A binder for this site on a CinA family protein faced a problem of mixed chemistry. Helix and strand presented aliphatic side chains beside a tyrosine, glutamines and charged groups, so covering the nonpolar surface risked stripping water from polar atoms that would then need new partners. The candidate was a nanobody. All complexes were modeled, and all binding outcomes were predicted from those models rather than measured.

Target sequence: MFTSHTFTGCSSILWPSISAYFRGSVIAYDNDIKESLLGVNAETLAQHGAVSEITVREMAEGARARLGCDVALATSGIAGPGGGTPLKPVGTICIACATPAGTVSRQINIDRGRQTNIEYTAQAVLILLWQQLAGHQEAELLKV

Starting nanobody: EVQLVESGGGLVQAGGSLRLSCVASGIDVEYSILAWYRQPPGNERDWVATIALRFKDYADSVKGRFTVSRDNAKNTLYLQMNSLEPEDTATYYCWDFFNDIWGQGTLVTVSS

Predicted complex (target, then binder):
Amino acid sequence: MFTSHTFTGCSSILWPSISAYFRGSVIAYDNDIKESLLGVNAETLAQHGAVSEITVREMAEGARARLGCDVALATSGIAGPGGGTPLKPVGTICIACATPAGTVSRQINIDRGRQTNIEYTAQAVLILLWQQLAGHQEAELLKV
Amino acid sequence: EVQLVESGGGLVQAGGSLRLSCVASGIDVEYSILAWYRQPPGNERDWVATIALRFKDYADSVKGRFTVSRDNAKNTLYLQMNSLEPEDTATYYCWDFFNDIWGQGTLVTVSS
């Protein structure tokens, strides 16, 4: 039974349309897949583990570069019911959003059960994306 | 820069209703994950409810009695509290998930 989850999505998004053209996604549960498909550094995985901000930043950046998209999202977390440690308990969730302007990330700690933790993860990474897109739209409006 | 300001607390009789408000600035409540917590006198802060873009979630102790909602035009989070009981007496806080920012709290006292 998998007690953790990862997701990497990649999209091309053009203003003024919020609707994104989705180019693809990678489900990379194994570290070997994170390395081979997303270009995550083996040292990052050894030093920080699969559930860390630095790992999800590299996943998002790797997806963006290798799939050729404008934005990429990555998540990695411990949804439960097991799989937690004292340093990374169940409900440890890391998210990242990579854009041409750079990469932002967050660690989120919340445990409301496996399904709910997955829902929180999905909502959180989409909100992170929206915040980056809204910031860019606002900046362009001020320039015009 | 992110600020959350709760209001609407007060004294209410058991069985009554009260609506709390949390006015946000520096964030957009429509595209946030926001929660209500409460701290009963002399106790730890307890989770009450969460609202996100596509879901709401409630503590078992308040399901069916409390409703979390938002008004995007006013950038305000609400907690509608019905069928109040003395054990609902607490200071109620709103919380911004991404920024880990708390409001100052608003006191709710439910008399028997």

Each mutant was built on, and compared with, the best design so far, called the template.

The first mutant combined D28L and F98Y. Binder D28, in CDR1, had no stable contact, while F98, in CDR3, lay against target I95, R106, A124, I127 and L128. The mutant was predicted to be a worse binder than the template, and it could not be placed reliably. A hydroxyl may have been unwelcome among these mostly nonpolar neighbors, but the two replacements were not separated.

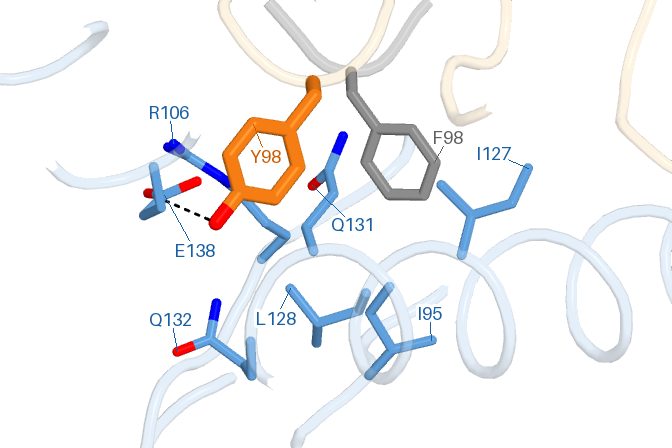
F98Y is shown with the old side chain in gray, the new one in orange, and target residues, including I95, R106, I127 and L128, in blue. These views use one predicted model apiece and draw its polar contacts as dashes; the description keeps to bonds found in a majority of the models.

T50Y replaced a CDR2 threonine that touched and hydrogen-bonded to target Y120. In the model, the mutant behaved as a compromised binder. Its position was uncertain, but a bulky ring plausibly crowded Y120.

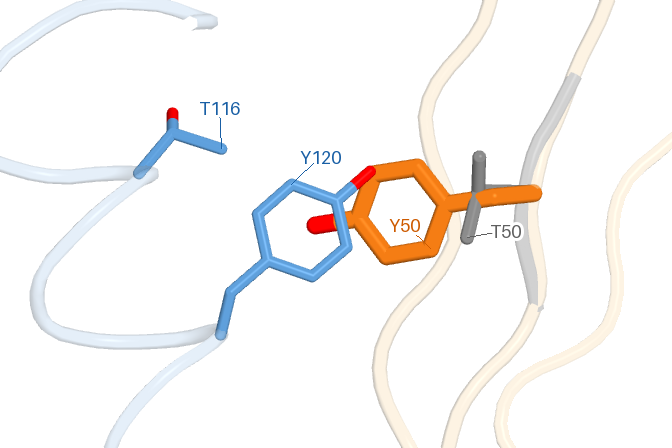
T50Y is overlaid on the template's pose beside target T116 and Y120.

F55R and D57L altered CDR2, where F55 rested on target Y120 and Q123, and D57 grazed R112, T116 and Y120. Judged against the template, the pair conferred diminished predicted binding. No dependable pose emerged. Adding a positive charge and removing a negative one near target R112 may have been unfavorable.

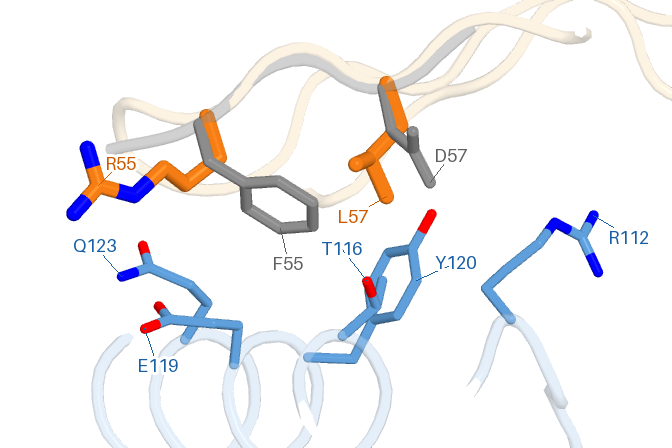
F55R and D57L are overlaid on the template's pose near target R112, Y120 and Q123.

T50V and F55V put valines at two binder positions that touched target Y120. The model indicated impaired binding and gave no clear geometry. The loss of the hydroxyl, the ring or both could have been responsible.

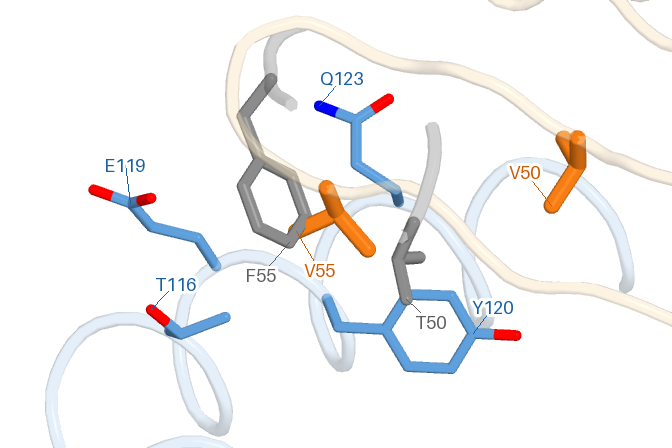
T50V and F55V are shown with target T116, E119, Y120 and Q123.

D57T changed only the aspartate that skirted target R112, T116 and Y120. It weakened predicted binding. Lost attraction to the arginine was a possible cause, though no trustworthy pose was available to check it.

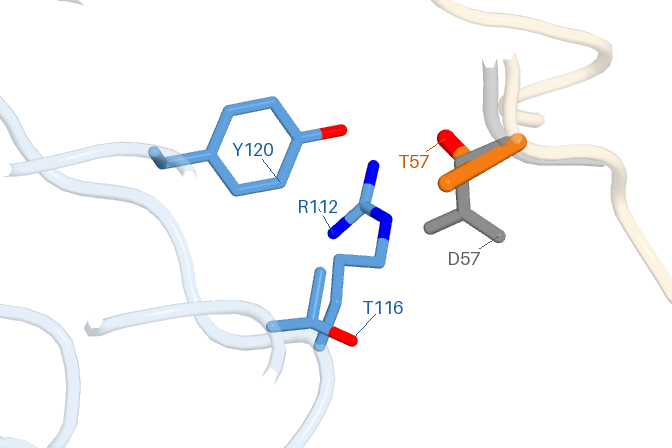
D57T is overlaid on the template's pose near target R112, T116 and Y120.

F97Y added a hydroxyl to a CDR3 ring lying on target strand residues I108 and I110. This mutant was predicted to be a far better binder and became the template. Y97 kept the I110 contact and hydrogen-bonded to target R112, suggesting that tyrosine suited the border between nonpolar and charged surface. Other adjustments may have contributed: binder L53 met target Q123, D57 took over from T50 in bonding to target Y120, and F98 drew away from target I95 and L128.

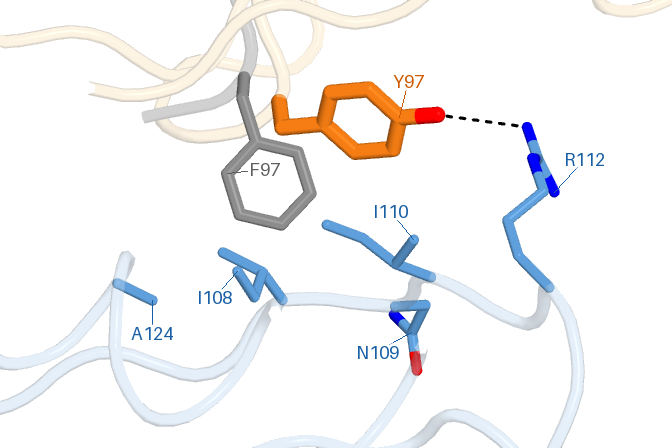
F97Y is shown with target I108, I110 and R112.

S32I enlarged a CDR1 serine that only brushed target I127. The modeled mutant behaved as a severely compromised binder, with no reliable placement. There may have been too little room for isoleucine.

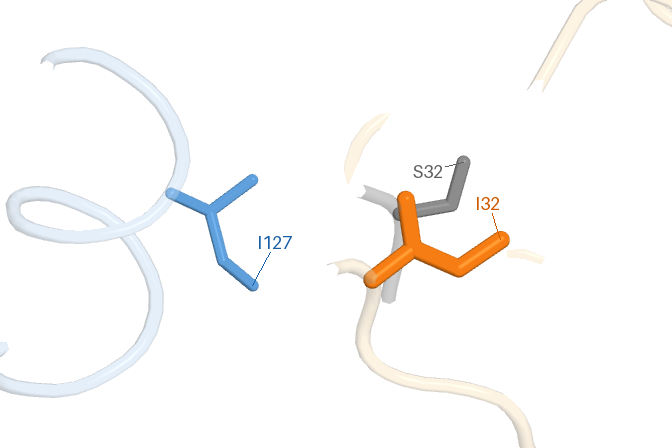
S32I is shown beside target I127.

L53I moved the branch point of a CDR2 side chain that contacted target Q123, L126 and I127. Relative to the template, it conferred greatly diminished predicted binding. I53 retained I127 and made a backbone hydrogen bond to Q123, but lost L126. Despite new packing elsewhere, hydrogen bonds from binder Y31, D57 and Y97 disappeared. Branching next to the backbone probably changed how the loop sat on the helix.

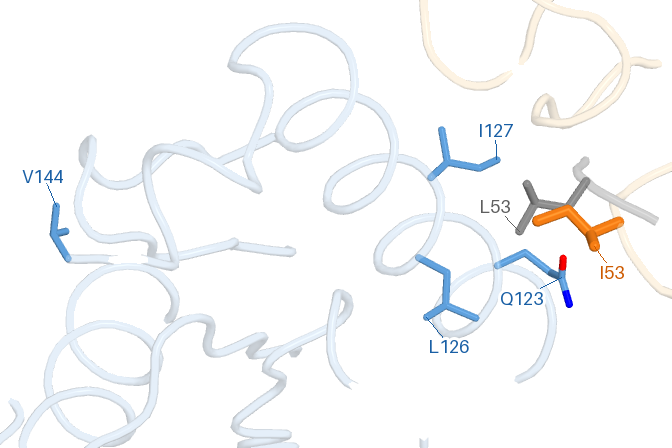
L53I is shown with target Q123, L126 and I127.

F55L removed a ring that now spanned target T116, E119, Y120 and Q123. The model showed essentially unaltered binding, and the template was retained. L55 touched only Y120, while binder R54 gained a backbone hydrogen bond to target Q123 and L53 lost its packing there. Leucine apparently covered enough of Y120 to make aromaticity dispensable.

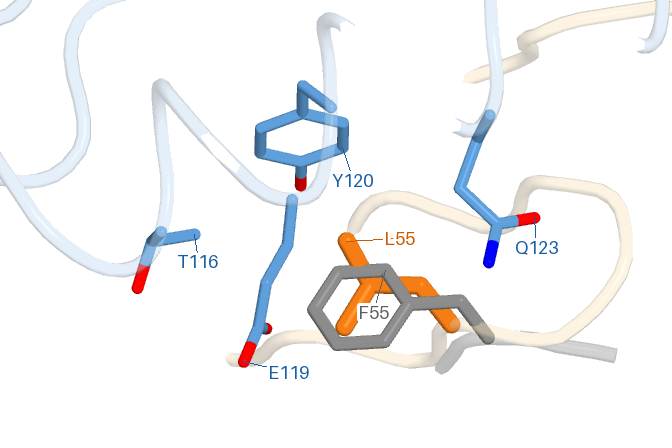
F55L is shown with target T116, E119, Y120 and Q123.

Y97P replaced the tyrosine that bridged target I110 and R112. It greatly weakened predicted binding. Proline still touched I110 but could not bond to R112, and a restored hydrogen bond from binder T50 to target Y120 did not compensate. Losing the broad ring and constraining the CDR3 backbone were both likely costs.

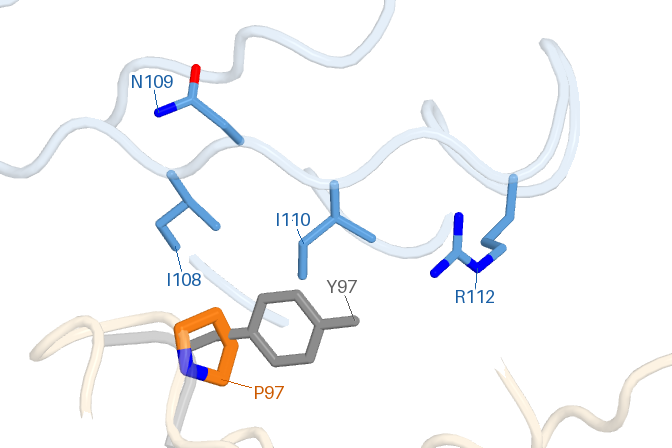
Y97P is shown with target I108, I110 and R112.

F98S truncated a residue that lay against target R106, I108, I127 and Q131 and bonded to R106 through its backbone. The mutant was computed to be a worse binder than the template. Serine hydrogen-bonded to Q131, and the nanobody shifted, rearranging its contacts with target R112 and Y120. The new polar bonds apparently did not repay the lost nonpolar burial.

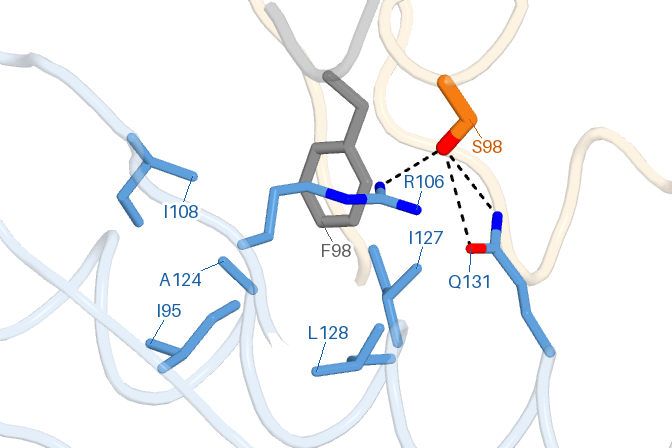
F98S is shown with target R106, I108, I127 and Q131.

D57T was then made in the Y97 background, where the aspartate hydrogen-bonded to target Y120. In the model it behaved as a binder equivalent to the template and was not kept. Threonine both bonded to and packed against Y120, which may explain why a previously harmful replacement was tolerated. Binder Y97 lost its bond to target R112, so that bond alone was unlikely to explain the value of tyrosine.

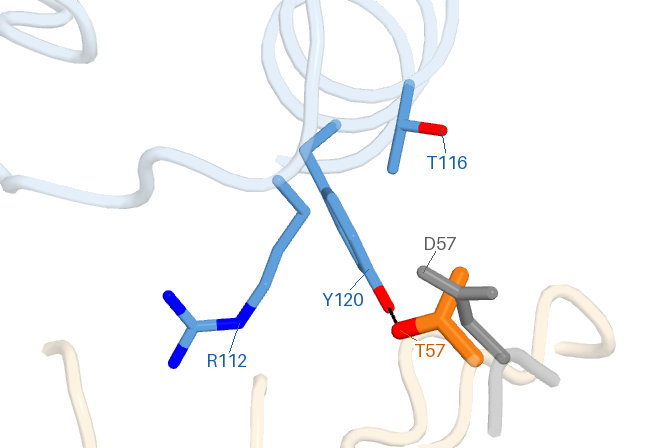
D57T is shown with target R112, T116 and Y120.

S32T and K56L changed a serine at the edge of target I127 and a CDR2 lysine with no persistent contact. Judged against the template, they conferred improved predicted binding, and both were carried forward. Neither residue gained contacts, but binder T50 bonded to target Y120, and the backbones of L53 and R54 bonded to target Q123. The benefit seemed indirect, perhaps arising from loop conformation.

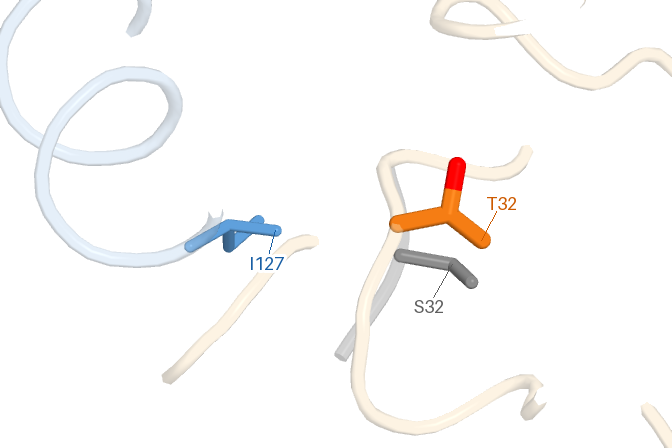
S32T is shown beside target I127.

D100K reversed the charge of a CDR3 residue that had no stable target partner. The model indicated improved binding, and K100 joined the template. The lysine only grazed target Q107 and N109, so direct contacts did not explain the gain.

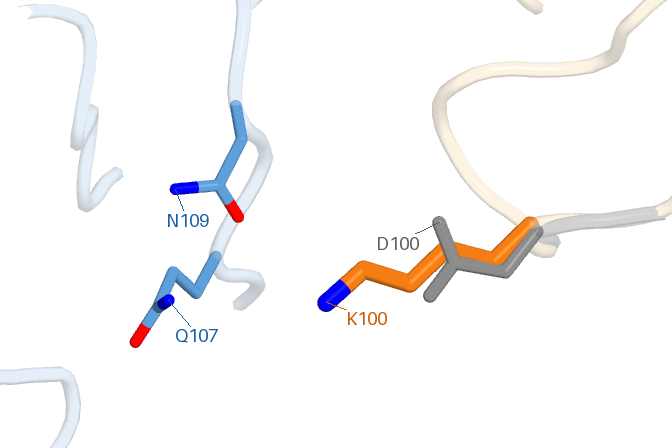
D100K is shown with target Q107 and N109.

T32S restored serine where threonine lightly touched target I127. It left predicted binding about unchanged, and the template stood. Serine brushed I127 in the same way, while contacts elsewhere were exchanged. Either small residue appeared acceptable, which suggested that K56L had supplied the earlier paired gain.

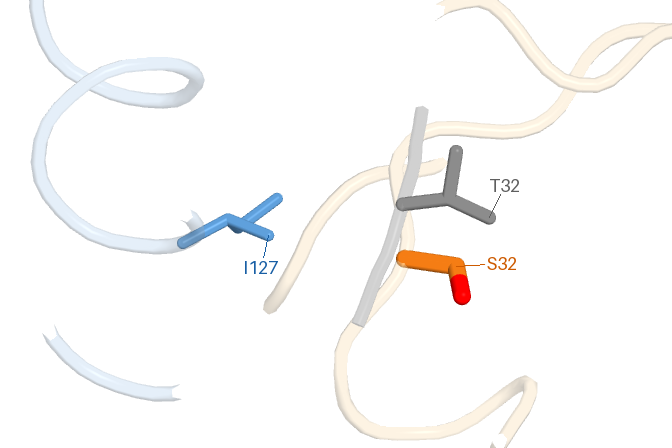
T32S is shown beside target I127.

T32S was next combined with I33M, which replaced a CDR1 isoleucine contacting target I110, Y120, A124 and I127. The pair strengthened predicted binding and was adopted. S32 remained peripheral, and M33 lay against target I108, Y120 and A124. Binder W47 reached target I110, while target R112 lost its bond to Y37 but gained a salt bridge with D57 and a bond to the Y58 backbone. Since T32S alone had been neutral, methionine probably supplied the advantage by fitting flexibly between strand and helix.

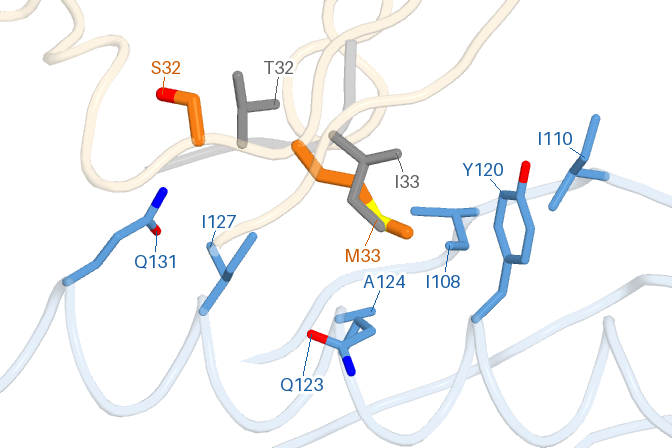
I33M and T32S are shown with target I108, I110, Y120, A124 and I127.

This mutant was the best overall. It carried I33M, K56L, F97Y and D100K, formed a confidently modeled interface, and was predicted to bind far better than the starting nanobody.

Final sequence: EVQLVESGGGLVQAGGSLRLSCVASGIDVEYSMLAWYRQPPGNERDWVATIALRFLDYADSVKGRFTVSRDNAKNTLYLQMNSLEPEDTATYYCWDYFNKIWGQGTLVTVSS

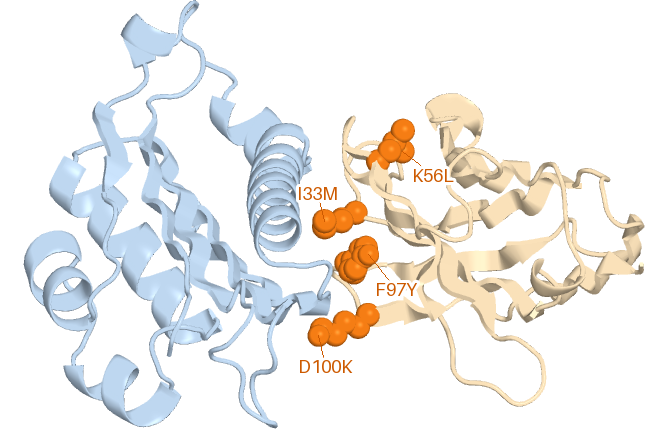
The final complex is shown with the target in pale blue, the binder in pale orange, and side chains that differ from the start as orange spheres.

For this target, the predictions favored nonpolar coverage of strand and helix, with polar partners for R112 and Y120. Coverage came from a flexible methionine at binder position 33, tyrosine at 97 over target I108 and I110, and phenylalanine at 98 among target I95, A124, I127 and L128. Along the helix, binder Y31 met target W130, leucine at 53 met I127, and phenylalanine or leucine at 55 covered Y120. Binder T50 and D57 supplied hydrogen bonds to Y120, and D57 also paired with R112. Outside the main contacts, the models preferred lysine at binder position 100 and probably leucine at 56. They disfavored isoleucine at 32 or 53, tyrosine at 50, proline at 97, and a small polar serine in place of the ring at 98.